Editing a minibinder against an HscB co-chaperone domain protein

The target was the co-chaperone HscB C-terminal oligomerisation domain-containing protein from Trichomonascaceae.

Target sequence: MFRQGIRVTLKRPLGRVFLRSYSTYYDLFPKTFPNGPPPKGQFMVDKGSLKREYIQLQSESHPDKAVNQDIEDDGKSSQISVAYKALLNPLHRAENILLSRGVDALAEKDSLTDEELLMDVLMARESIADAETREDLEQIRKENDSRIAESEKILDQAFQKDDLEAARAETVKLSYWQSIRHQINEKENS

Starting binder sequence: KKKKKEESSEDAEELRREFRRAMRLYREMKAREKSGGGGDPPPLEEARQEFREAFRKYENFFDNQ

Predicted structure:
């Protein structure tokens, strides 16, 4: 029993510890996300706006304290940086939204992996292991980046419909494509 | 330290061989199901479970990187 009956005493997020149902990274960037996360706001991110707001917030977290802020930067700069990086990554973005709705996206992800997805993942990993040239790796990377882009599009549609089951399933798929991207990067840097 | 990397690489290669064998078995059983073809059944379900277990083992390698 994780929180029994003392629910209303601590409403706002404090530092690194969020109550799982109450906030998202979207909430840290109100100019970029005036309507917050989906379904009210958009899943897709205007990266230019987000970058500009990130820079502004970082500047404000280290200004002369007497002038601009009631709250000191007790890890606020780190919070802003973590949220910024997560919002640029569609997997971490989706995980964050789902967590705010009480869904641990990747819990039991093996049970959510159908056999065709399983085969696609393994074939992709095998092609990376067998790749002999940089051109081989770049072709594999291009295909994988296309899968990431398609997953982001599907997530956008699922979150617009507030279809958390579909969003969770696609987050699992995206987790494999992101892991494969990491594998490509590691082989290229070996 | 270098020897540990070589042993880890050999472990990964073993997992790849196990996964490839399980993948071939699953594809054969799936193909027989579609064509109605024969042989004694080890049930398709057993081949599925072996394939999924090999997948889990192989993917755990990447989770630890």
């Amino acid at each position: 029993m994780f929180r029994q009956g003392i629910r209303v005493t601590l409403k706002r997020p404090l530092g690194r510890v969020f109550l799982r149902s109450y906030s998202t990274y979207y909430d840290l960037f109100p100019k970029t996300f005036p309507n917050g996360p989906p379904p009210k706001g958009q899943f897709m991110v205007d990266k230019g706006s987000l970058k500009r707001e990130y820079i502004q917030l970082q500047s404000e977290s280290h200004p002369d304290k007497a002038v601009n802020q009631d709250i000191e930067d007790d890890g606020k700069s780190s919070q802003i940086s973590v949220a910024y990086k997560a919002l640029l990554n569609p997997l971490h973005r989706a995980e964050n939204i789902l967590l705010s709705r009480g869904v641990d996206a990747l819990a039991e992800k093996d049970s959510l992996t159908d056999e065709e997805l399983l085969m696609d993942v393994l074939m992709a990993r095998e092609s990376i292991a067998d790749a002999e040239t940089r051109e081989d790796l770049e072709q594999i990377r291009k295909e994988n980046d296309s899968r990431i882009a398609e997953s982001e599009k599907i997530l956008d549609q699922a979150f617009q419909k507030d279809d958390l089951e579909a969003a969770r399933a696609e987050t699992v798929k995206l987790s494999y494509w992101q892991s494969i991207r990491h594998q490509i990067n590691e082989k290229e840097n070996s | 330290k270098k020897k540990k990397k070589e042993e880890s690489s050999e472990d990964a290669e073993e997992l790849r061989r196990e996964f490839r064998r399980a993948m071939r078995l699953y594809r054969e059983m799936k193909a027989r199901e579609k064509s109605g073809g024969g042989g004694d059944p080890p049930p398709l379900e057993e081949a599925r479970q072996e394939f999924r277990e090999a997948f889990r083992k192989y993917e755990n390698f990447f989770d630890n990187q």

All structures and binding effects described here were predicted from computer models of the interface, not measured.

1. With the starting binder as the template, F55L came out far behind in the prediction. Phe55, on the binder's second helix, had rested against target Leu118, Val121, Leu122 and Tyr176. The variant could not be placed reliably on the target. Leucine is also hydrophobic, but it probably lacked the size and flat face to cover this patch.

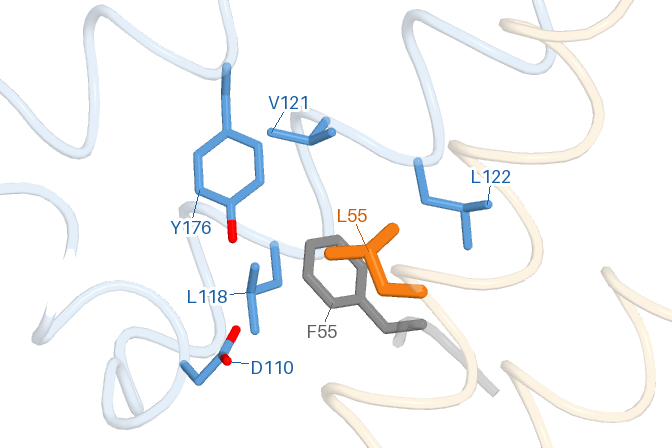
F55L beside target Leu118, Val121, Leu122 and Tyr176, with the old side chain gray, the new one orange and target residues blue. Each close-up shows one of several predicted models, with close polar atoms joined by dashes; a bond that most other predictions lack is treated as absent in the text.

2. F55Y came out behind the template in the prediction. Again the model found no dependable binding position. Tyrosine keeps the ring but adds a hydroxyl, which may have been too bulky or too polar for these largely hydrophobic surroundings.

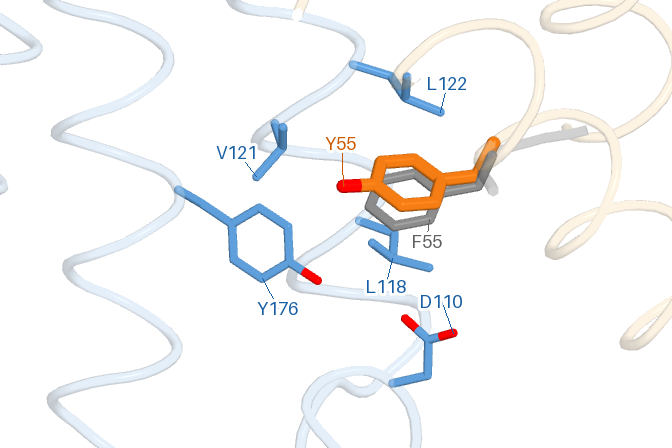
F55Y with target Leu118, Val121, Leu122 and Tyr176.

3. The prediction put Y26W about level with the template. Tyr26, on the binder's first helix, had lain against target Glu115 and hydrogen-bonded to it. Tryptophan lost that bond but touched both Glu115 and Met119, perhaps an even exchange.

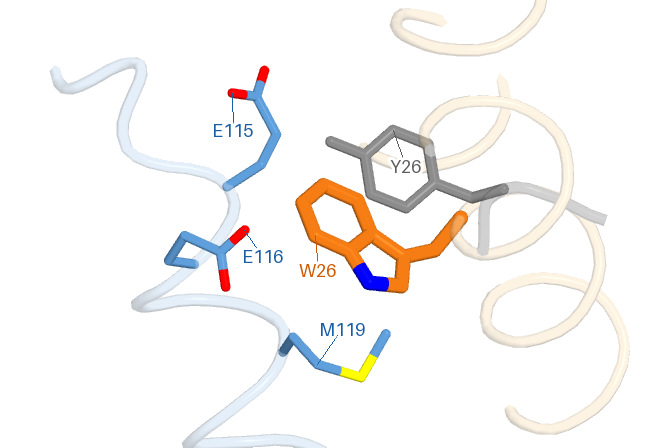
Y26W with target Glu115, Glu116 and Met119.

4. F62V made little difference to the prediction. Near the end of the binder's second helix, Phe62 had contacted target Arg125 and Gln183. The smaller valine reached only Arg125, while binder Tyr26 picked up target Met119. A large ring seemed dispensable here.

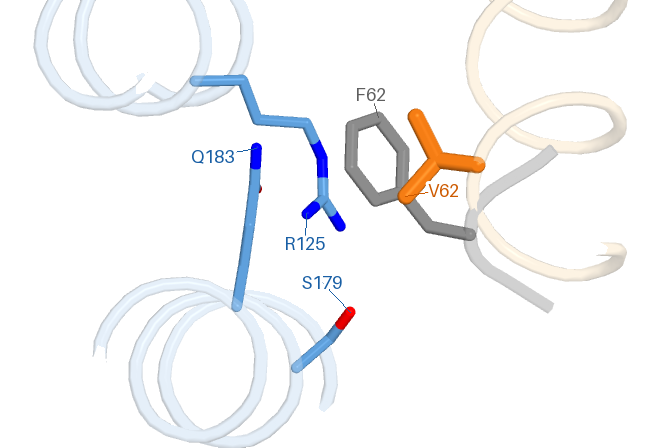
F62V with target Arg125, Ser179 and Gln183.

5. Y26H came out far ahead in the prediction and became the template. Histidine gave up tyrosine's contact with target Glu115 and settled against Met119. Binder Ala22, Met23 and Met29 gained contacts with target Leu122, Met123 and Glu115, respectively, although binder Arg20 lost its salt bridge to Glu126. The smaller ring may have let the first helix sit more closely in this sequence.

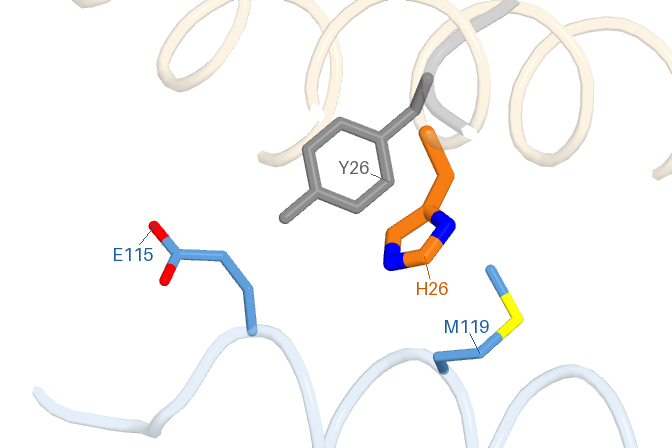
Y26H with target Glu115 and Met119.

6. In the prediction, K30Q fell behind the new template. Neither lysine nor glutamine made a lasting target contact from this first-helix position. Elsewhere, binder Ala22 left target Leu122, and binder Arg56 lost its salt bridge to Asp110. Local contacts did not explain the result, though removing a positive charge may have weakened attraction to the acidic target surface.

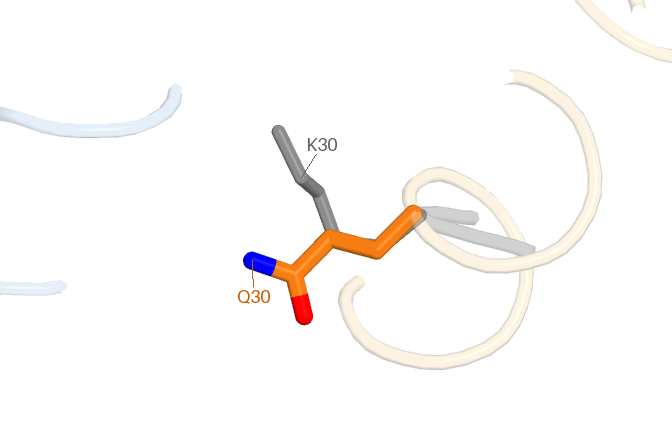
K30Q, with no target residue near enough to draw.

7. Together, M29Y and E59F came out far behind in the prediction. Binder Met29 had touched target Glu115, and Glu59, on the second helix, had lain along Arg125 and formed a salt bridge with it. The variant had no reliable modelled position. Losing the charge pair or accommodating the new rings could have been responsible, but the edits were not tested separately.

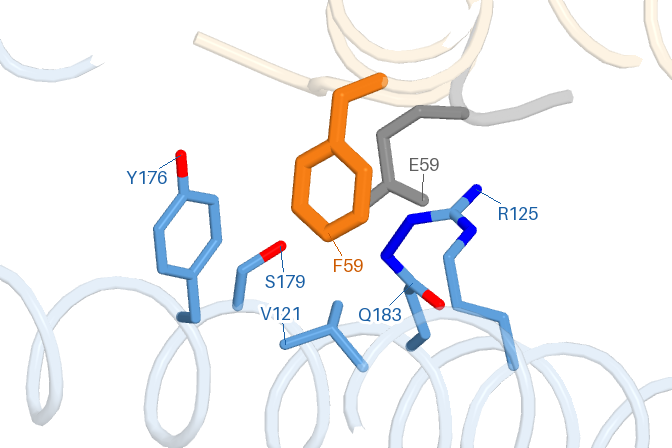
E59F with target Val121, Arg125, Tyr176, Ser179 and Gln183.

8. Y58V moved ahead in the prediction and was carried into the template. On the binder's second helix, Tyr58 had contacted target Leu122 and Arg125, and valine retained only Leu122. Meanwhile, binder Phe19 gained Arg125, and binder Met23 gained Leu122 and Glu126. Removing the bulky ring plausibly made room for the first helix to pack more fully.

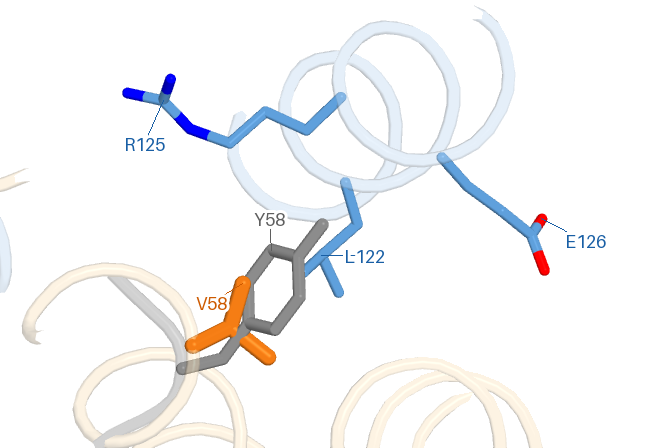
Y58V with target Leu122, Arg125 and Glu126.

9. The variant F62H came out behind in the prediction. Like phenylalanine, histidine touched target Arg125 and Gln183. Binder Glu59 gained Tyr176, but binder Ala22 and Met23 both lost Leu122. Since valine had been tolerated in an earlier template, hydrophobic character may have mattered more than ring shape at position 62.

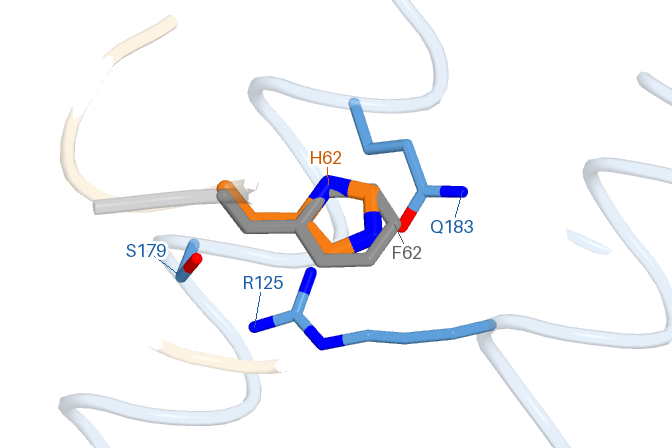
F62H with target Arg125, Ser179 and Gln183.

10. Combining R48M and R52G left the variant behind in the prediction. On the binder's second helix, Arg48 had only grazed target Glu115. Arg52 had hydrogen-bonded to the backbone of target Asp110 and Thr113, packed against Glu115 and Leu118, and formed a salt bridge with Glu115. Both replacements merely brushed Leu112, and the binder shifted. Losing the Arg52 network was a plausible cause, and glycine also tends to destabilize helices, but neither edit was isolated.

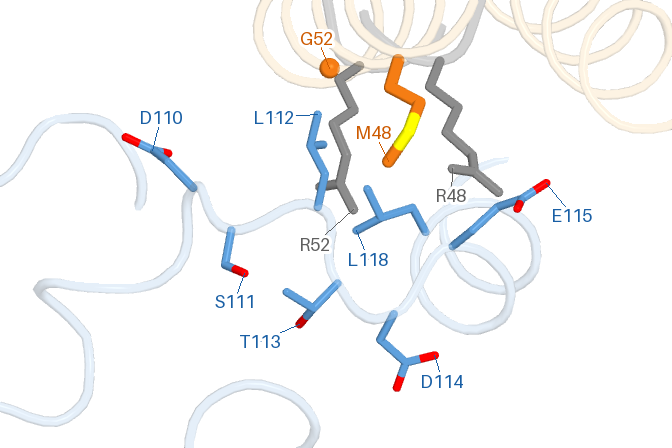
R48M and R52G with the target stretch from Asp110 to Glu115, and Leu118.

11. The prediction placed the pair A22F and F51L far behind. On the binder's first helix, Phe22 extended alanine's contact with target Leu122 to Leu118 and Met119. On the second, Phe51 had touched Glu115, Leu118 and Leu122, whereas Leu51 held no lasting contact. Binder Met23 also lost Leu122 and Glu126, and binder Arg52 lost its bond to the Asp110 backbone. A ring on one helix apparently could not replace a ring on the other, although either edit might have caused the decline.

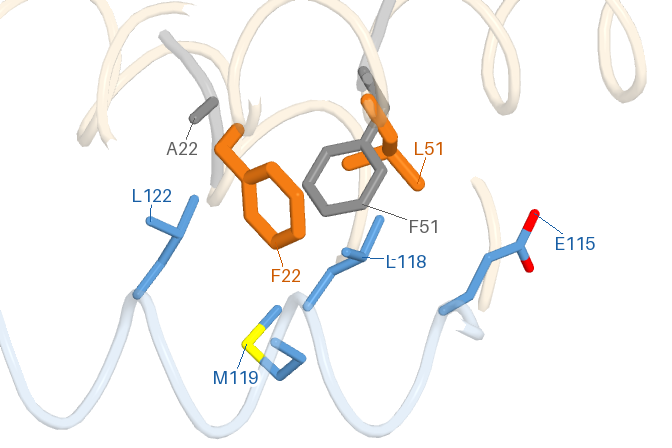
A22F and F51L with target Glu115, Leu118, Met119 and Leu122.

12. With K30N and R48Y, the variant came out far behind in the prediction. In the current template, binder Lys30 formed a salt bridge with target Glu116, whereas asparagine only skimmed Glu115. Tyr48 packed against Glu115 more than arginine had, but binder Arg52 lost its bond to the Thr113 backbone, and binder Glu33 lay close to the like-charged Glu115. Removing two positive charges beside this acidic patch was probably unfavorable, though the share of each edit was unknown.

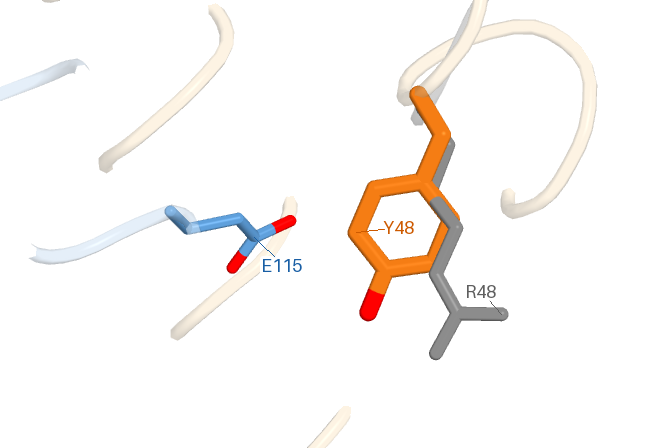
R48Y with target Glu115, the old binder overlaid on the new position.

13. Q65E came out about even in the prediction, and the template was kept. Gln65, the binder's last residue, had made marginal contact with target His182, and glutamate made none that persisted. There was apparently little to lose at this tip.

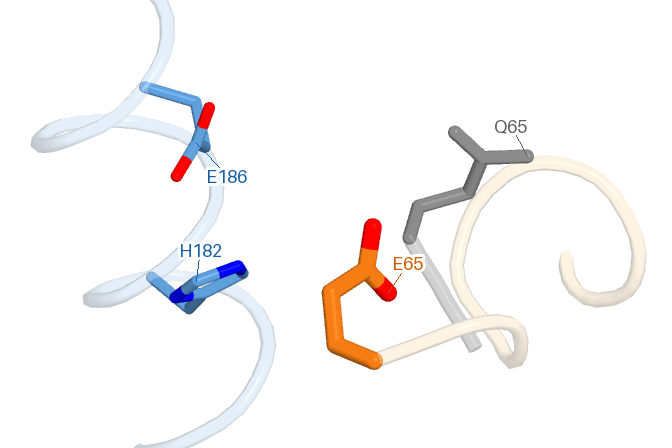
Q65E with target His182 and Glu186.

14. The variant carrying M23K and H26Y came out ahead in the prediction, and both edits entered the template. Binder Met23 had touched target Met119, Leu122, Met123 and Glu126. Lysine kept Met119 and Glu126 and added a salt bridge to the latter, a suitable role for a long hydrocarbon chain with a charged tip. The restored Tyr26 lacked histidine's hydrogen bond to Glu116 but contacted Glu115 as well as Met119. Binder Phe51 gained Met119, although binder Glu33 approached the like-charged Glu116. Neither edit could be credited alone. Given histidine's earlier advantage, either the preference at position 26 depended on its neighbors or the lysine outweighed a cost of restoring tyrosine.

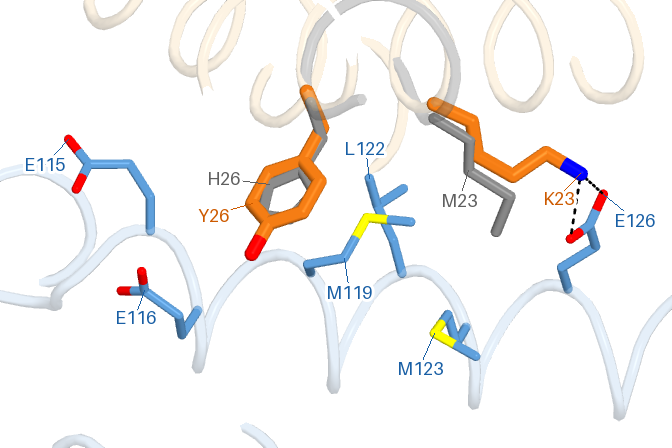
M23K and H26Y with target Glu115, Glu116, Met119, Leu122, Met123 and Glu126.

15. E6P left the prediction essentially unchanged and was not retained. Neither residue engaged the target steadily. Proline often disrupts helices, but this site near the start of the binder's first helix was probably too peripheral to matter.

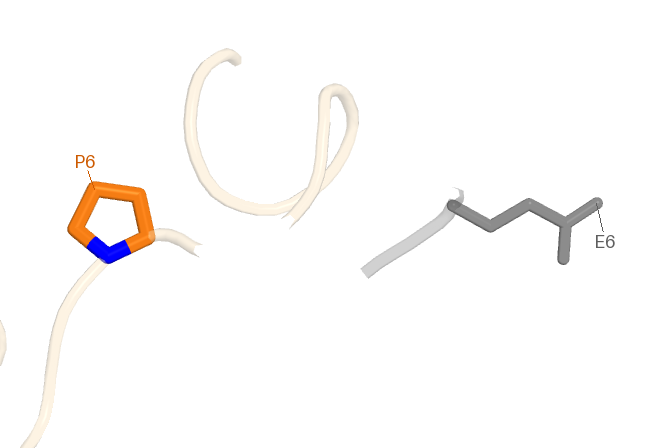
E6P, with the old binder overlaid on the new position and no target residue near enough to draw.

16. R52H came out roughly level in the prediction, so arginine stayed. Histidine lacked arginine's bonds to the backbone of target Asp110 and Thr113 and its salt bridge to Glu115, but it touched Thr113 and hydrogen-bonded to Glu115. Binder Lys30 lost its salt bridge to Glu116, while binder Glu33 moved away from that same negative charge. A shorter hydrogen-bonding side chain thus seemed sufficient here.

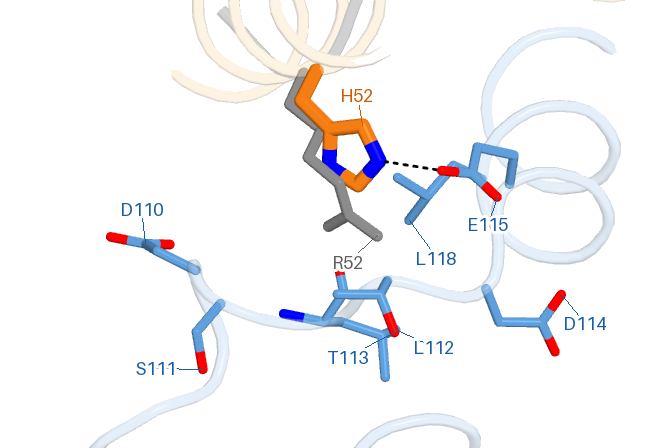
R52H with the target stretch from Asp110 to Glu115, and Leu118.

17. For K2Y, the prediction was much the same as for the template. Both residues, in the binder's N-terminal loop, lacked steady target contacts. Binder Glu33 no longer sat near target Glu116, but no clear benefit followed, and the edit was dropped.

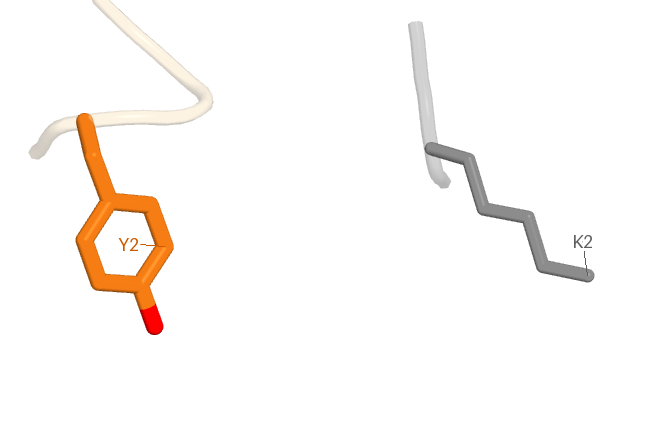
K2Y, with the old binder overlaid on the new position and no target residue near enough to draw.

The best design overall was variant 14, which came out far ahead of the start in the prediction and had a confidently modelled interface. With position 26 back at tyrosine, it differed from the start only by M23K and Y58V.

Final binder sequence: KKKKKEESSEDAEELRREFRRAKRLYREMKAREKSGGGGDPPPLEEARQEFREAFRKVENFFDNQ

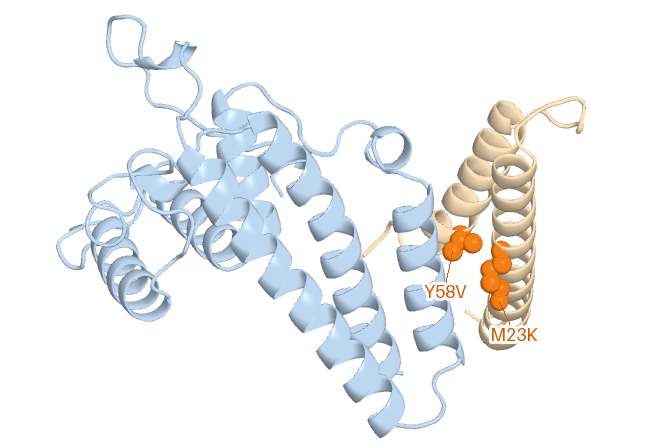
The final complex, with the target pale blue, the binder pale orange and the side chains that differ from the start as orange spheres.

The predictions favored a hydrophobic core covering target Leu118, Met119, Val121, Leu122 and Tyr176. Binder Phe55 was central, with neither leucine nor tyrosine an adequate substitute, and Phe19, Ala22 and Phe51 packed alongside it. Position 58 favored compact valine over tyrosine, position 62 appeared to prefer a nonpolar side chain, and position 26 accepted several rings, perhaps depending on its neighbors.

Around that core, the favored design matched the target's charges. Binder Lys23 paired with Glu126, Lys30 with Glu116, Arg48 and Arg52 with Glu115, Arg56 with Asp110, and Glu59 with Arg125. Histidine could also serve at position 52. The predictions argued against removing the charge at position 30 and, on the evidence of paired edits only, against stripping both arginines at 48 and 52, replacing Glu59 with a ring, or moving bulk from position 51 to 22. The edits near the chain ends offered no predicted gain.